# Reading a minibinder's interface with 4a-hydroxytetrahydrobiopterin dehydratase

The starting design is a 72-residue minibinder that lays a strand and a helix against 4a-hydroxytetrahydrobiopterin dehydratase from Synechococcales.

Target sequence: MEQPWTQRSRPERLERRLEFESYEATRDFLDRLGSLCEEHKRFPDISFGRTYVNLTLRPESDDAPLGDGDQSFAGAIDTLTA

Starting binder: GEEEEEEEIYPPENFRSPDDGKLIIFYVALGRPFVEDGGKSTEVSAAEWRELAAKEERFRDLALKLLRFVKQ

Structure prediction before any mutation:
Amino acid sequence: MEQPWTQRSRPERLERRLEFESYEATRDFLDRLGSLCEEHKRFPDISFGRTYVNLTLRPESDDAPLGDGDQSFAGAIDTLTA
Amino acid sequence: GEEEEEEEIYPPENFRSPDDGKLIIFYVALGRPFVEDGGKSTEVSAAEWRELAAKEERFRDLALKLLRFVKQ
């Protein structure tokens, strides 16, 4: 079973593309994501289209590799789509 | 971390629209708002972001929501 996030290097990061059935579903996801990010005080790099969102998570520390906290946050984001 | 973080001004490759290379793309990277037009990214102010979003009516609602992701 493949993971929904792609791990990249140079720089270390997690990337995910989310696709939605409608503009409104995309909008609702962005609302939920914003609230999640404010709660965790952590904000991804983000772009969007009418029915998709692209996310990139960087390590919280500039020099750190990806760690458990990064994976945990990625998992929290994933729960917003279920 | 020495120089591995010098990619802040380039959107990740997965941020591009593969089918519409001429579309203006709204994105936030490192808490900073950017617009990509014709493959060139420019950081804009929040005021400029709102003005540009108003011109892109099909995305305006979504572009405005991304302001939550901007540090400031």

The binder's first strand pairs with the target, backbone to backbone, between Val28 and target Ile46. On its second helix, Leu62, Leu66 and Phe69 cover a hydrophobic patch that includes target Leu30, Ile46 and Phe48, while the binder's Lys65 and Arg68 form salt bridges.

All structures and binding effects here are computed estimates that await experimental confirmation. Each mutant is made from, and compared with, the reference, meaning the best design so far. Residues belong to the binder unless marked as the target's.

## p.Glu5Arg + p.Tyr27Glu + p.Leu62Lys

Problem: Does this mutant show enhanced affinity over the starting design?

Solution: No, predicted affinity is greatly diminished, and no reliable bound arrangement emerges. Leu62 normally nestles against target Tyr23, Thr26, Arg27, Leu30 and Phe48, where burying a lysine is plausibly costly. Tyr27, which rests on target Ser47, also changes, so the blame may be shared.

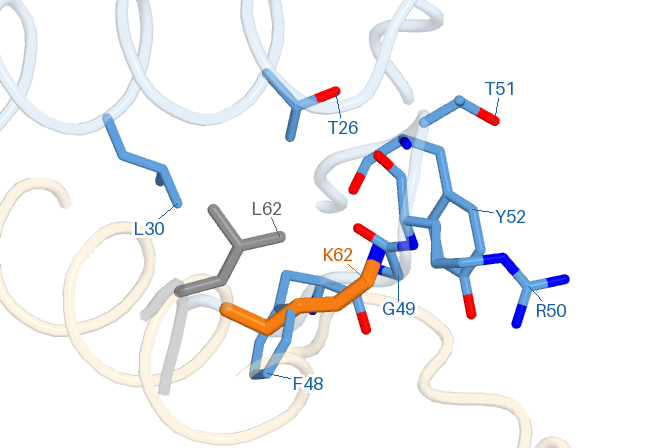
Here p.Leu62Lys is overlaid on the reference pose, with the old side chain gray, the new one orange, and target residues including Leu30 and Phe48 blue. Only one of the repeated predictions is pictured each time, with dashes for its possible hydrogen bonds; some don't hold up in repeat predictions, and the text doesn't count them.

## p.Asn14Phe + p.Phe59Ile

Problem: How would you rate this pair of substitutions?

Solution: Beneficial, by prediction, and this mutant becomes the reference. Phe14 keeps the backbone hydrogen bond to target Asn54 and adds packing against target Glu15, Arg16 and Asn54. Ile59 retains target Phe48 but gives up target Gly49 and Arg50. The new ring may help by covering more surface, though neither substitution is tested alone.

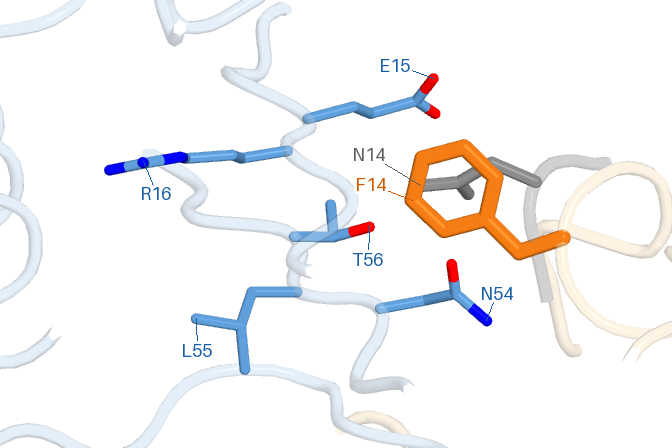
The p.Asn14Phe site is shown beside target Glu15, Arg16 and Asn54.

## p.Ile9Ala + p.Ser17Arg + p.Arg58Glu

Problem: May I ask whether this trio is bad news for binding?

Solution: Neither good nor bad, the prediction says, so the reference stays. Glu58 turns a like-charge encounter with target Arg50 into a salt bridge, while the new Arg17 approaches the target's own Arg17. These effects may cancel. Position 9 makes no lasting contact either way.

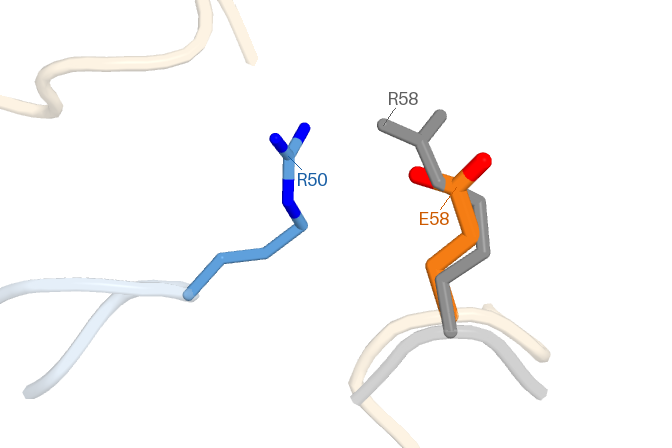
The p.Arg58Glu site is shown with target Arg50.

## p.Glu13Ser + p.Leu30Arg

Problem: Would you expect these substitutions to destabilise the complex?

Solution: No, predicted stability stays about the same, and neither is kept. Arg30 preserves the backbone hydrogen bond to target Asp45 and gains a salt bridge with target Asp62, perhaps offset by repulsion from target Arg58. Neither Glu13 nor Ser13 steadily engages the target here.

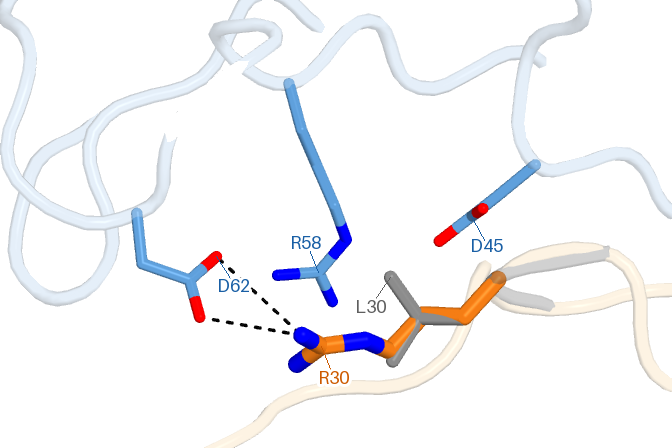
Target Asp45, Arg58 and Asp62 are drawn around p.Leu30Arg.

## p.Ser17Arg + p.Glu57Pro

Problem: If the binder carried this pair, would binding get stronger?

Solution: No, it is predicted to weaken sharply, with no dependable placement on the target. Neither original residue holds a steady contact, so lost contacts do not explain it. Since Arg17 is tolerated in an earlier mutant, suspicion falls on proline, which may distort the loop leading into the second helix.

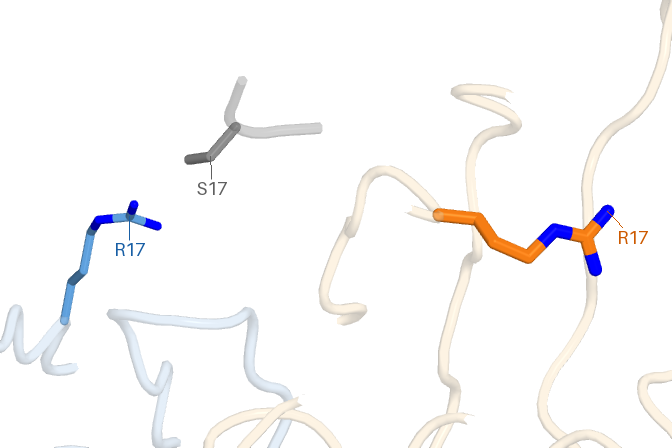
An overlay on the reference pose shows p.Ser17Arg with target Arg17.

## p.Lys65Val + p.Arg68Lys

Problem: Does this mutant show enhanced affinity over the reference?

Solution: No, computed affinity is much diminished. Arg68 hydrogen-bonds to target Ser35 and the backbone of target Asp31, lies over target Gly34 and pairs with target Glu38. Lys68 merely takes over the salt bridge to target Asp31 that Val65 cannot make. Positive charge alone seems a poor replacement for arginine's branched array of hydrogen-bond donors.

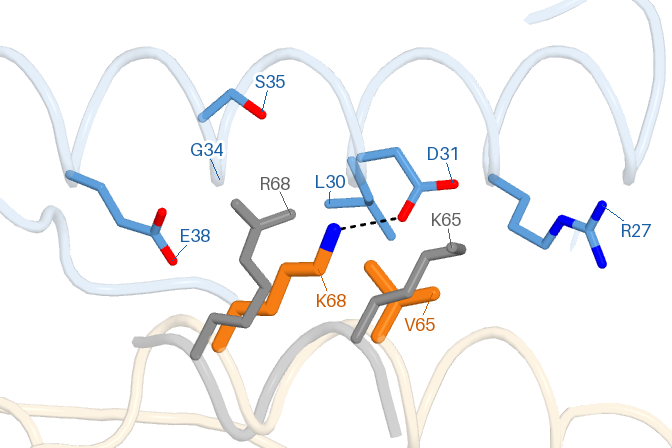
Both p.Lys65Val and p.Arg68Lys appear with target Asp31, Ser35 and Glu38.

## p.Tyr27Ala + p.Ile59Leu

Problem: How do these substitutions rate as a modification to binding?

Solution: Very harmful, by prediction. Ala27 still meets target Ser47, and Leu59 reaches target Gly49 and Arg50 as well as Phe48. Elsewhere, Phe15 leaves target Ser47 and Glu13 nears the like-charged target Glu15. The contacts hardly explain so large a drop, although the tyrosine ring may support the binder's own structure.

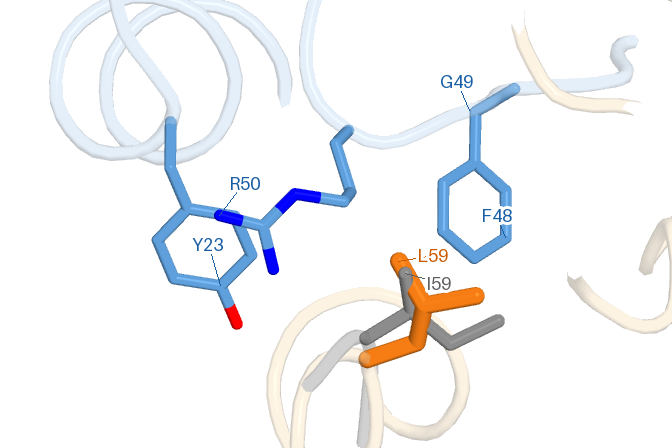
The p.Ile59Leu site is shown with target Phe48, Gly49 and Arg50.

## p.Phe15Lys + p.Ser17Arg + p.Leu30Arg

Problem: Is this combination bad news for binding?

Solution: No, it is predicted to be good news, and all three substitutions enter the reference. Lys15 gives up Phe15's contact with target Ser47, while Phe14 gains packing on target Ile46 and Ser47, and Glu13 forms a backbone hydrogen bond to target Asn54. Arg17 only grazes target Tyr52, and Arg30 keeps the contacts with target Asp45 and Arg58. Both arginines appear in earlier neutral mutants, so a loop rearrangement prompted by Lys15 is plausible, though unproven.

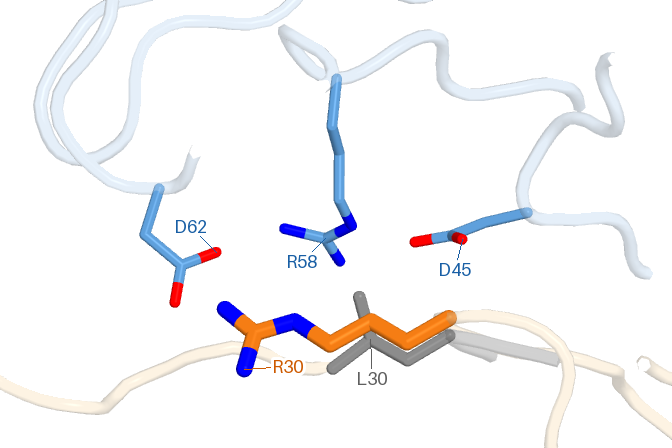
The p.Leu30Arg site appears with target Asp45, Arg58 and Asp62.

## p.Glu13Ser + p.Arg58Glu

Problem: Would you expect this pair to destabilise the complex?

Solution: Yes, the modelled complex is destabilised. Glu58 gains a salt bridge with target Arg50, while Ser13 loses the backbone hydrogen bond to target Asn54. Both substitutions occur in neutral mutants of the previous reference, so context may matter, but the contacts leave the cause unsettled.

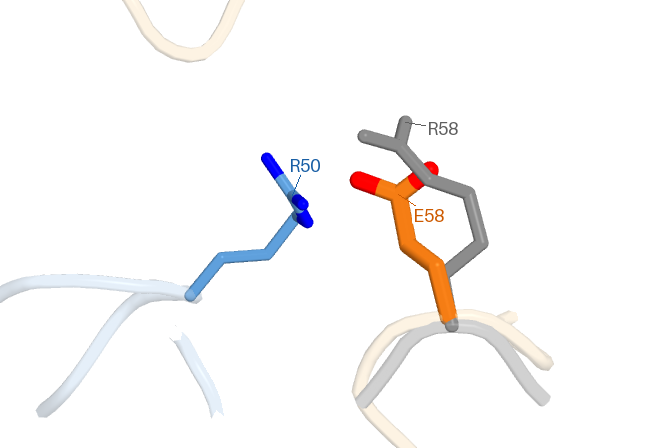
Target Arg50 is drawn beside p.Arg58Glu.

## p.Arg30Asp + p.Asp61Phe

Problem: With these substitutions, would the binder hold on more strongly?

Solution: No, predicted binding weakens instead. Asp30 forms a salt bridge with target Arg58, and Phe61, like Asp61, only brushes target Tyr23. Elsewhere, Glu13, Phe14 and Leu62 lose their respective contacts with target Asn54, Ile46 and Arg50. A hydrophobic ring with little to cover may cost more than the charge pair returns.

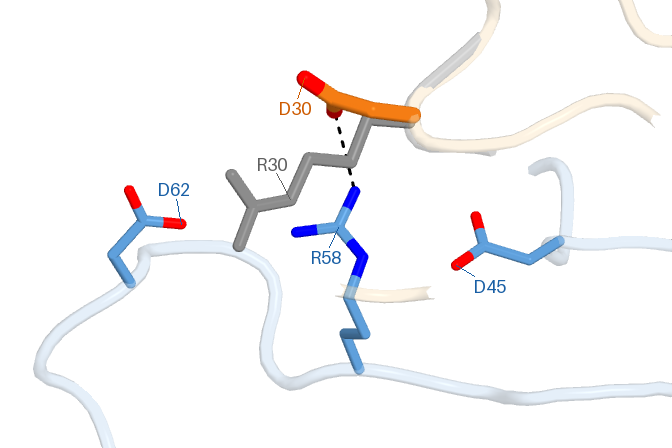
The p.Arg30Asp site is shown with target Asp45, Arg58 and Asp62.

## p.Phe14Tyr + p.Phe26Val + p.Arg58Leu

Problem: Is this mutant's affinity enhanced over the reference?

Solution: No, expected affinity is severely diminished, and no convincing complex forms. In the reference, Phe14 covers target Ile46, Ser47 and Asn54; Phe26 meets target Phe48; and Arg58 lies along target Arg50. Valine may be too short to replace Phe26, but any of the three could contribute.

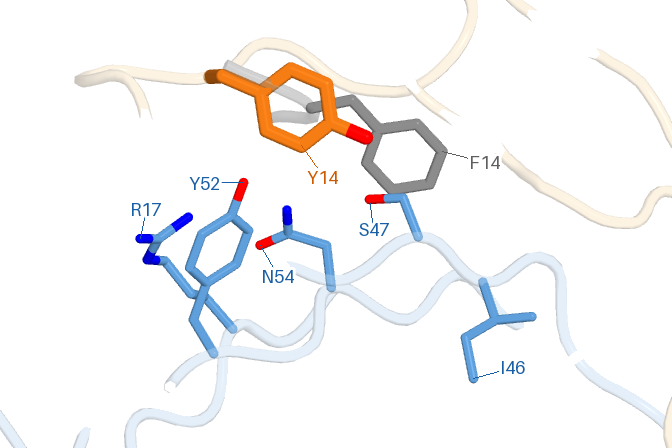
An overlay on the reference pose shows p.Phe14Tyr with target Ile46, Ser47 and Asn54.

## p.Glu13Arg + p.Arg58Met + p.Leu66Gly

Problem: What rating would you give this trio?

Solution: Very harmful in the prediction, which cannot settle on a bound position. Leu66 normally sits against target Leu30, Ile46 and Phe48. Glycine removes that side chain and tends to loosen helices, making it the leading suspect, though the other substitutions may disturb contacts with target Asn54 and Arg50.

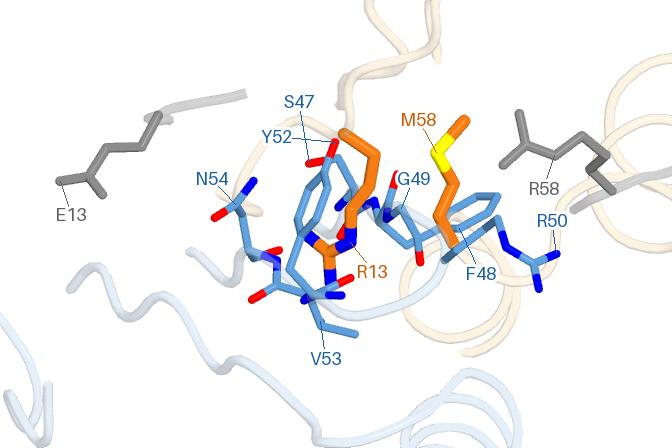
Overlaid on the reference pose, p.Glu13Arg + p.Arg58Met appear with target Arg50, Tyr52 and Asn54.

## p.Phe14Asp + p.Ala63Tyr

Problem: Might these substitutions be bad news for binding?

Solution: Yes, the prediction is very bad news. Asp14 trades the ring's packing for a salt bridge with target Arg17. Tyr63 touches target Phe48 as alanine does, but Phe26 loses that partner and Leu66 loses target Leu30. Lost hydrophobic cover and crowding by tyrosine may both contribute.

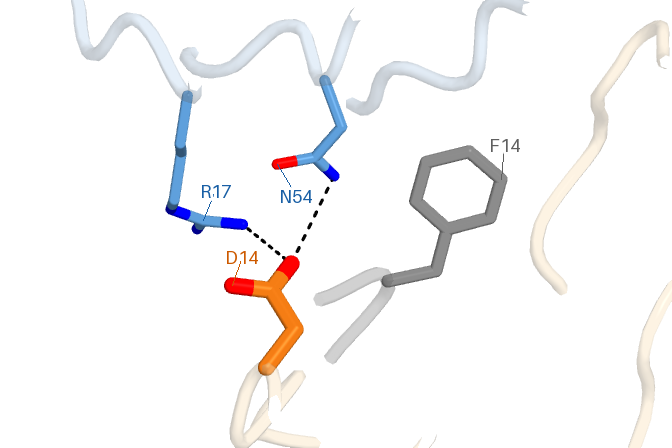
With the old binder laid onto the new pose, p.Phe14Asp appears beside target Arg17 and Asn54.

## p.Asp61Val + p.Arg68Ser

Problem: Should we expect this pair to destabilise the complex?

Solution: Yes, computed stability falls steeply. Val61 gains packing on target Arg27, but Ser68 only skims target Glu38 and Phe43, and Phe14 slips off target Ile46 and Ser47. Serine is probably too short to rebuild arginine's hydrogen bonds, and it cannot supply the salt bridge.

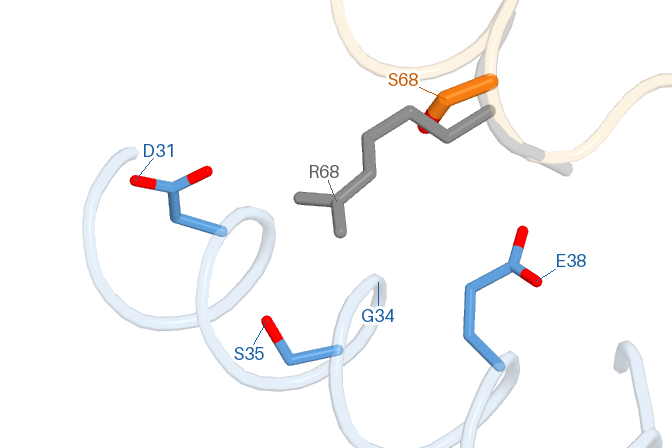
Target Asp31, Gly34, Ser35 and Glu38 are drawn with p.Arg68Ser.

## p.Arg17Leu + p.Arg68Leu

Problem: If the binder carried both leucines, would binding get stronger?

Solution: No, it is predicted to weaken. Position 17 remains marginal. Leu68 rests against target Gly34, Glu38 and Phe43 but makes none of arginine's polar bonds. That packing may partly compensate, which would fit a milder loss than in the serine mutant.

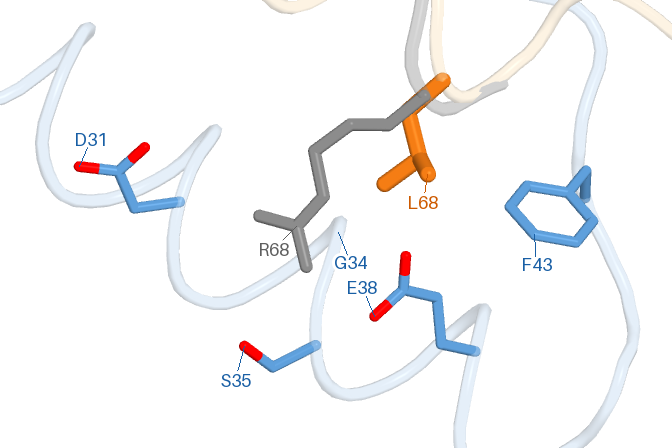
The p.Arg68Leu site appears with target Gly34, Glu38 and Phe43.

## p.Pro12Tyr + p.Arg17Leu + p.Arg30Tyr

Problem: Does this mutant show enhanced affinity?

Solution: No, predicted affinity is comparable, and the reference stands. Tyr12 and Leu17 make no lasting contact, while Tyr30 keeps the backbone hydrogen bond to target Asp45 and the packing on target Arg58. Glu13 loses target Asn54 and Phe14 loses target Ile46 without evident cost. Tolerance of Leu17 here points to Leu68 as the previous mutant's problem.

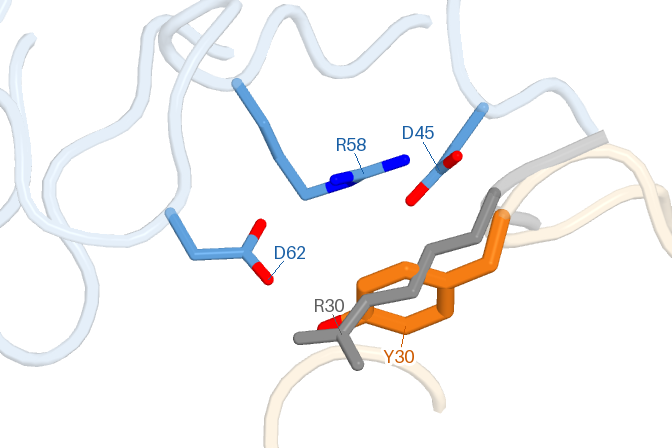
Target Asp45, Arg58 and Asp62 are shown around p.Arg30Tyr.

## p.Phe14Tyr + p.Lys65Glu + p.Arg68Met

Problem: How would you rate these three together?

Solution: Very harmful, by prediction. Glu65 replaces a salt bridge to target Asp31 with a like-charge encounter, Met68 retains only the packing on target Gly34, and Tyr14 scarcely reaches target Asn54. New Pro12 contacts with target Ile46 and Ser47 apparently cannot offset these losses.

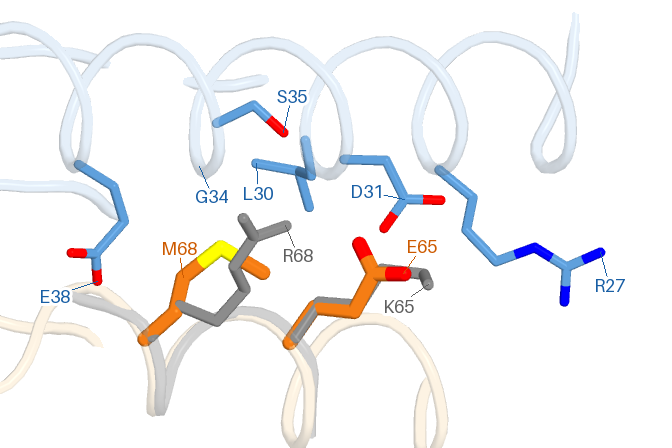
Both p.Lys65Glu and p.Arg68Met appear with target Asp31, Gly34 and Glu38.

## What the target wants from a binder

The best design carries p.Asn14Phe + p.Phe15Lys + p.Ser17Arg + p.Leu30Arg + p.Phe59Ile. Its interface is confidently modelled, and it is predicted to bind far better than the start.

Final binder: GEEEEEEEIYPPEFKRRPDDGKLIIFYVARGRPFVEDGGKSTEVSAAEWRELAAKEERIRDLALKLLRFVKQ

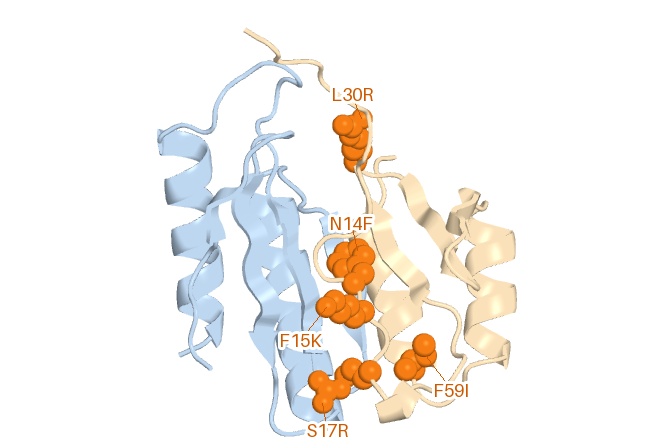
The final complex shows the target in pale blue and the binder in pale orange, with side chains changed from the start as orange spheres.

The predictions favor hydrophobic side chains at Phe26, Ile59, Leu62 and Leu66, gathered around target Phe48, with a small residue at 63 and Tyr27 retained. Val28 and Phe69 extend this surface but go untested. They also favor phenylalanine at 14 against the target's strands, lysine at 65 facing target Asp31, and arginine at 68, where every replacement accompanies a loss. Because substitutions always come in groups, these assignments remain inferences.

Positions 17 and 30 appear more forgiving, with 30 accepting leucine, arginine or tyrosine. The predictions argue against charge or glycine in the hydrophobic patch, proline at 57, an acid at 65, and trading established packing for a new salt bridge.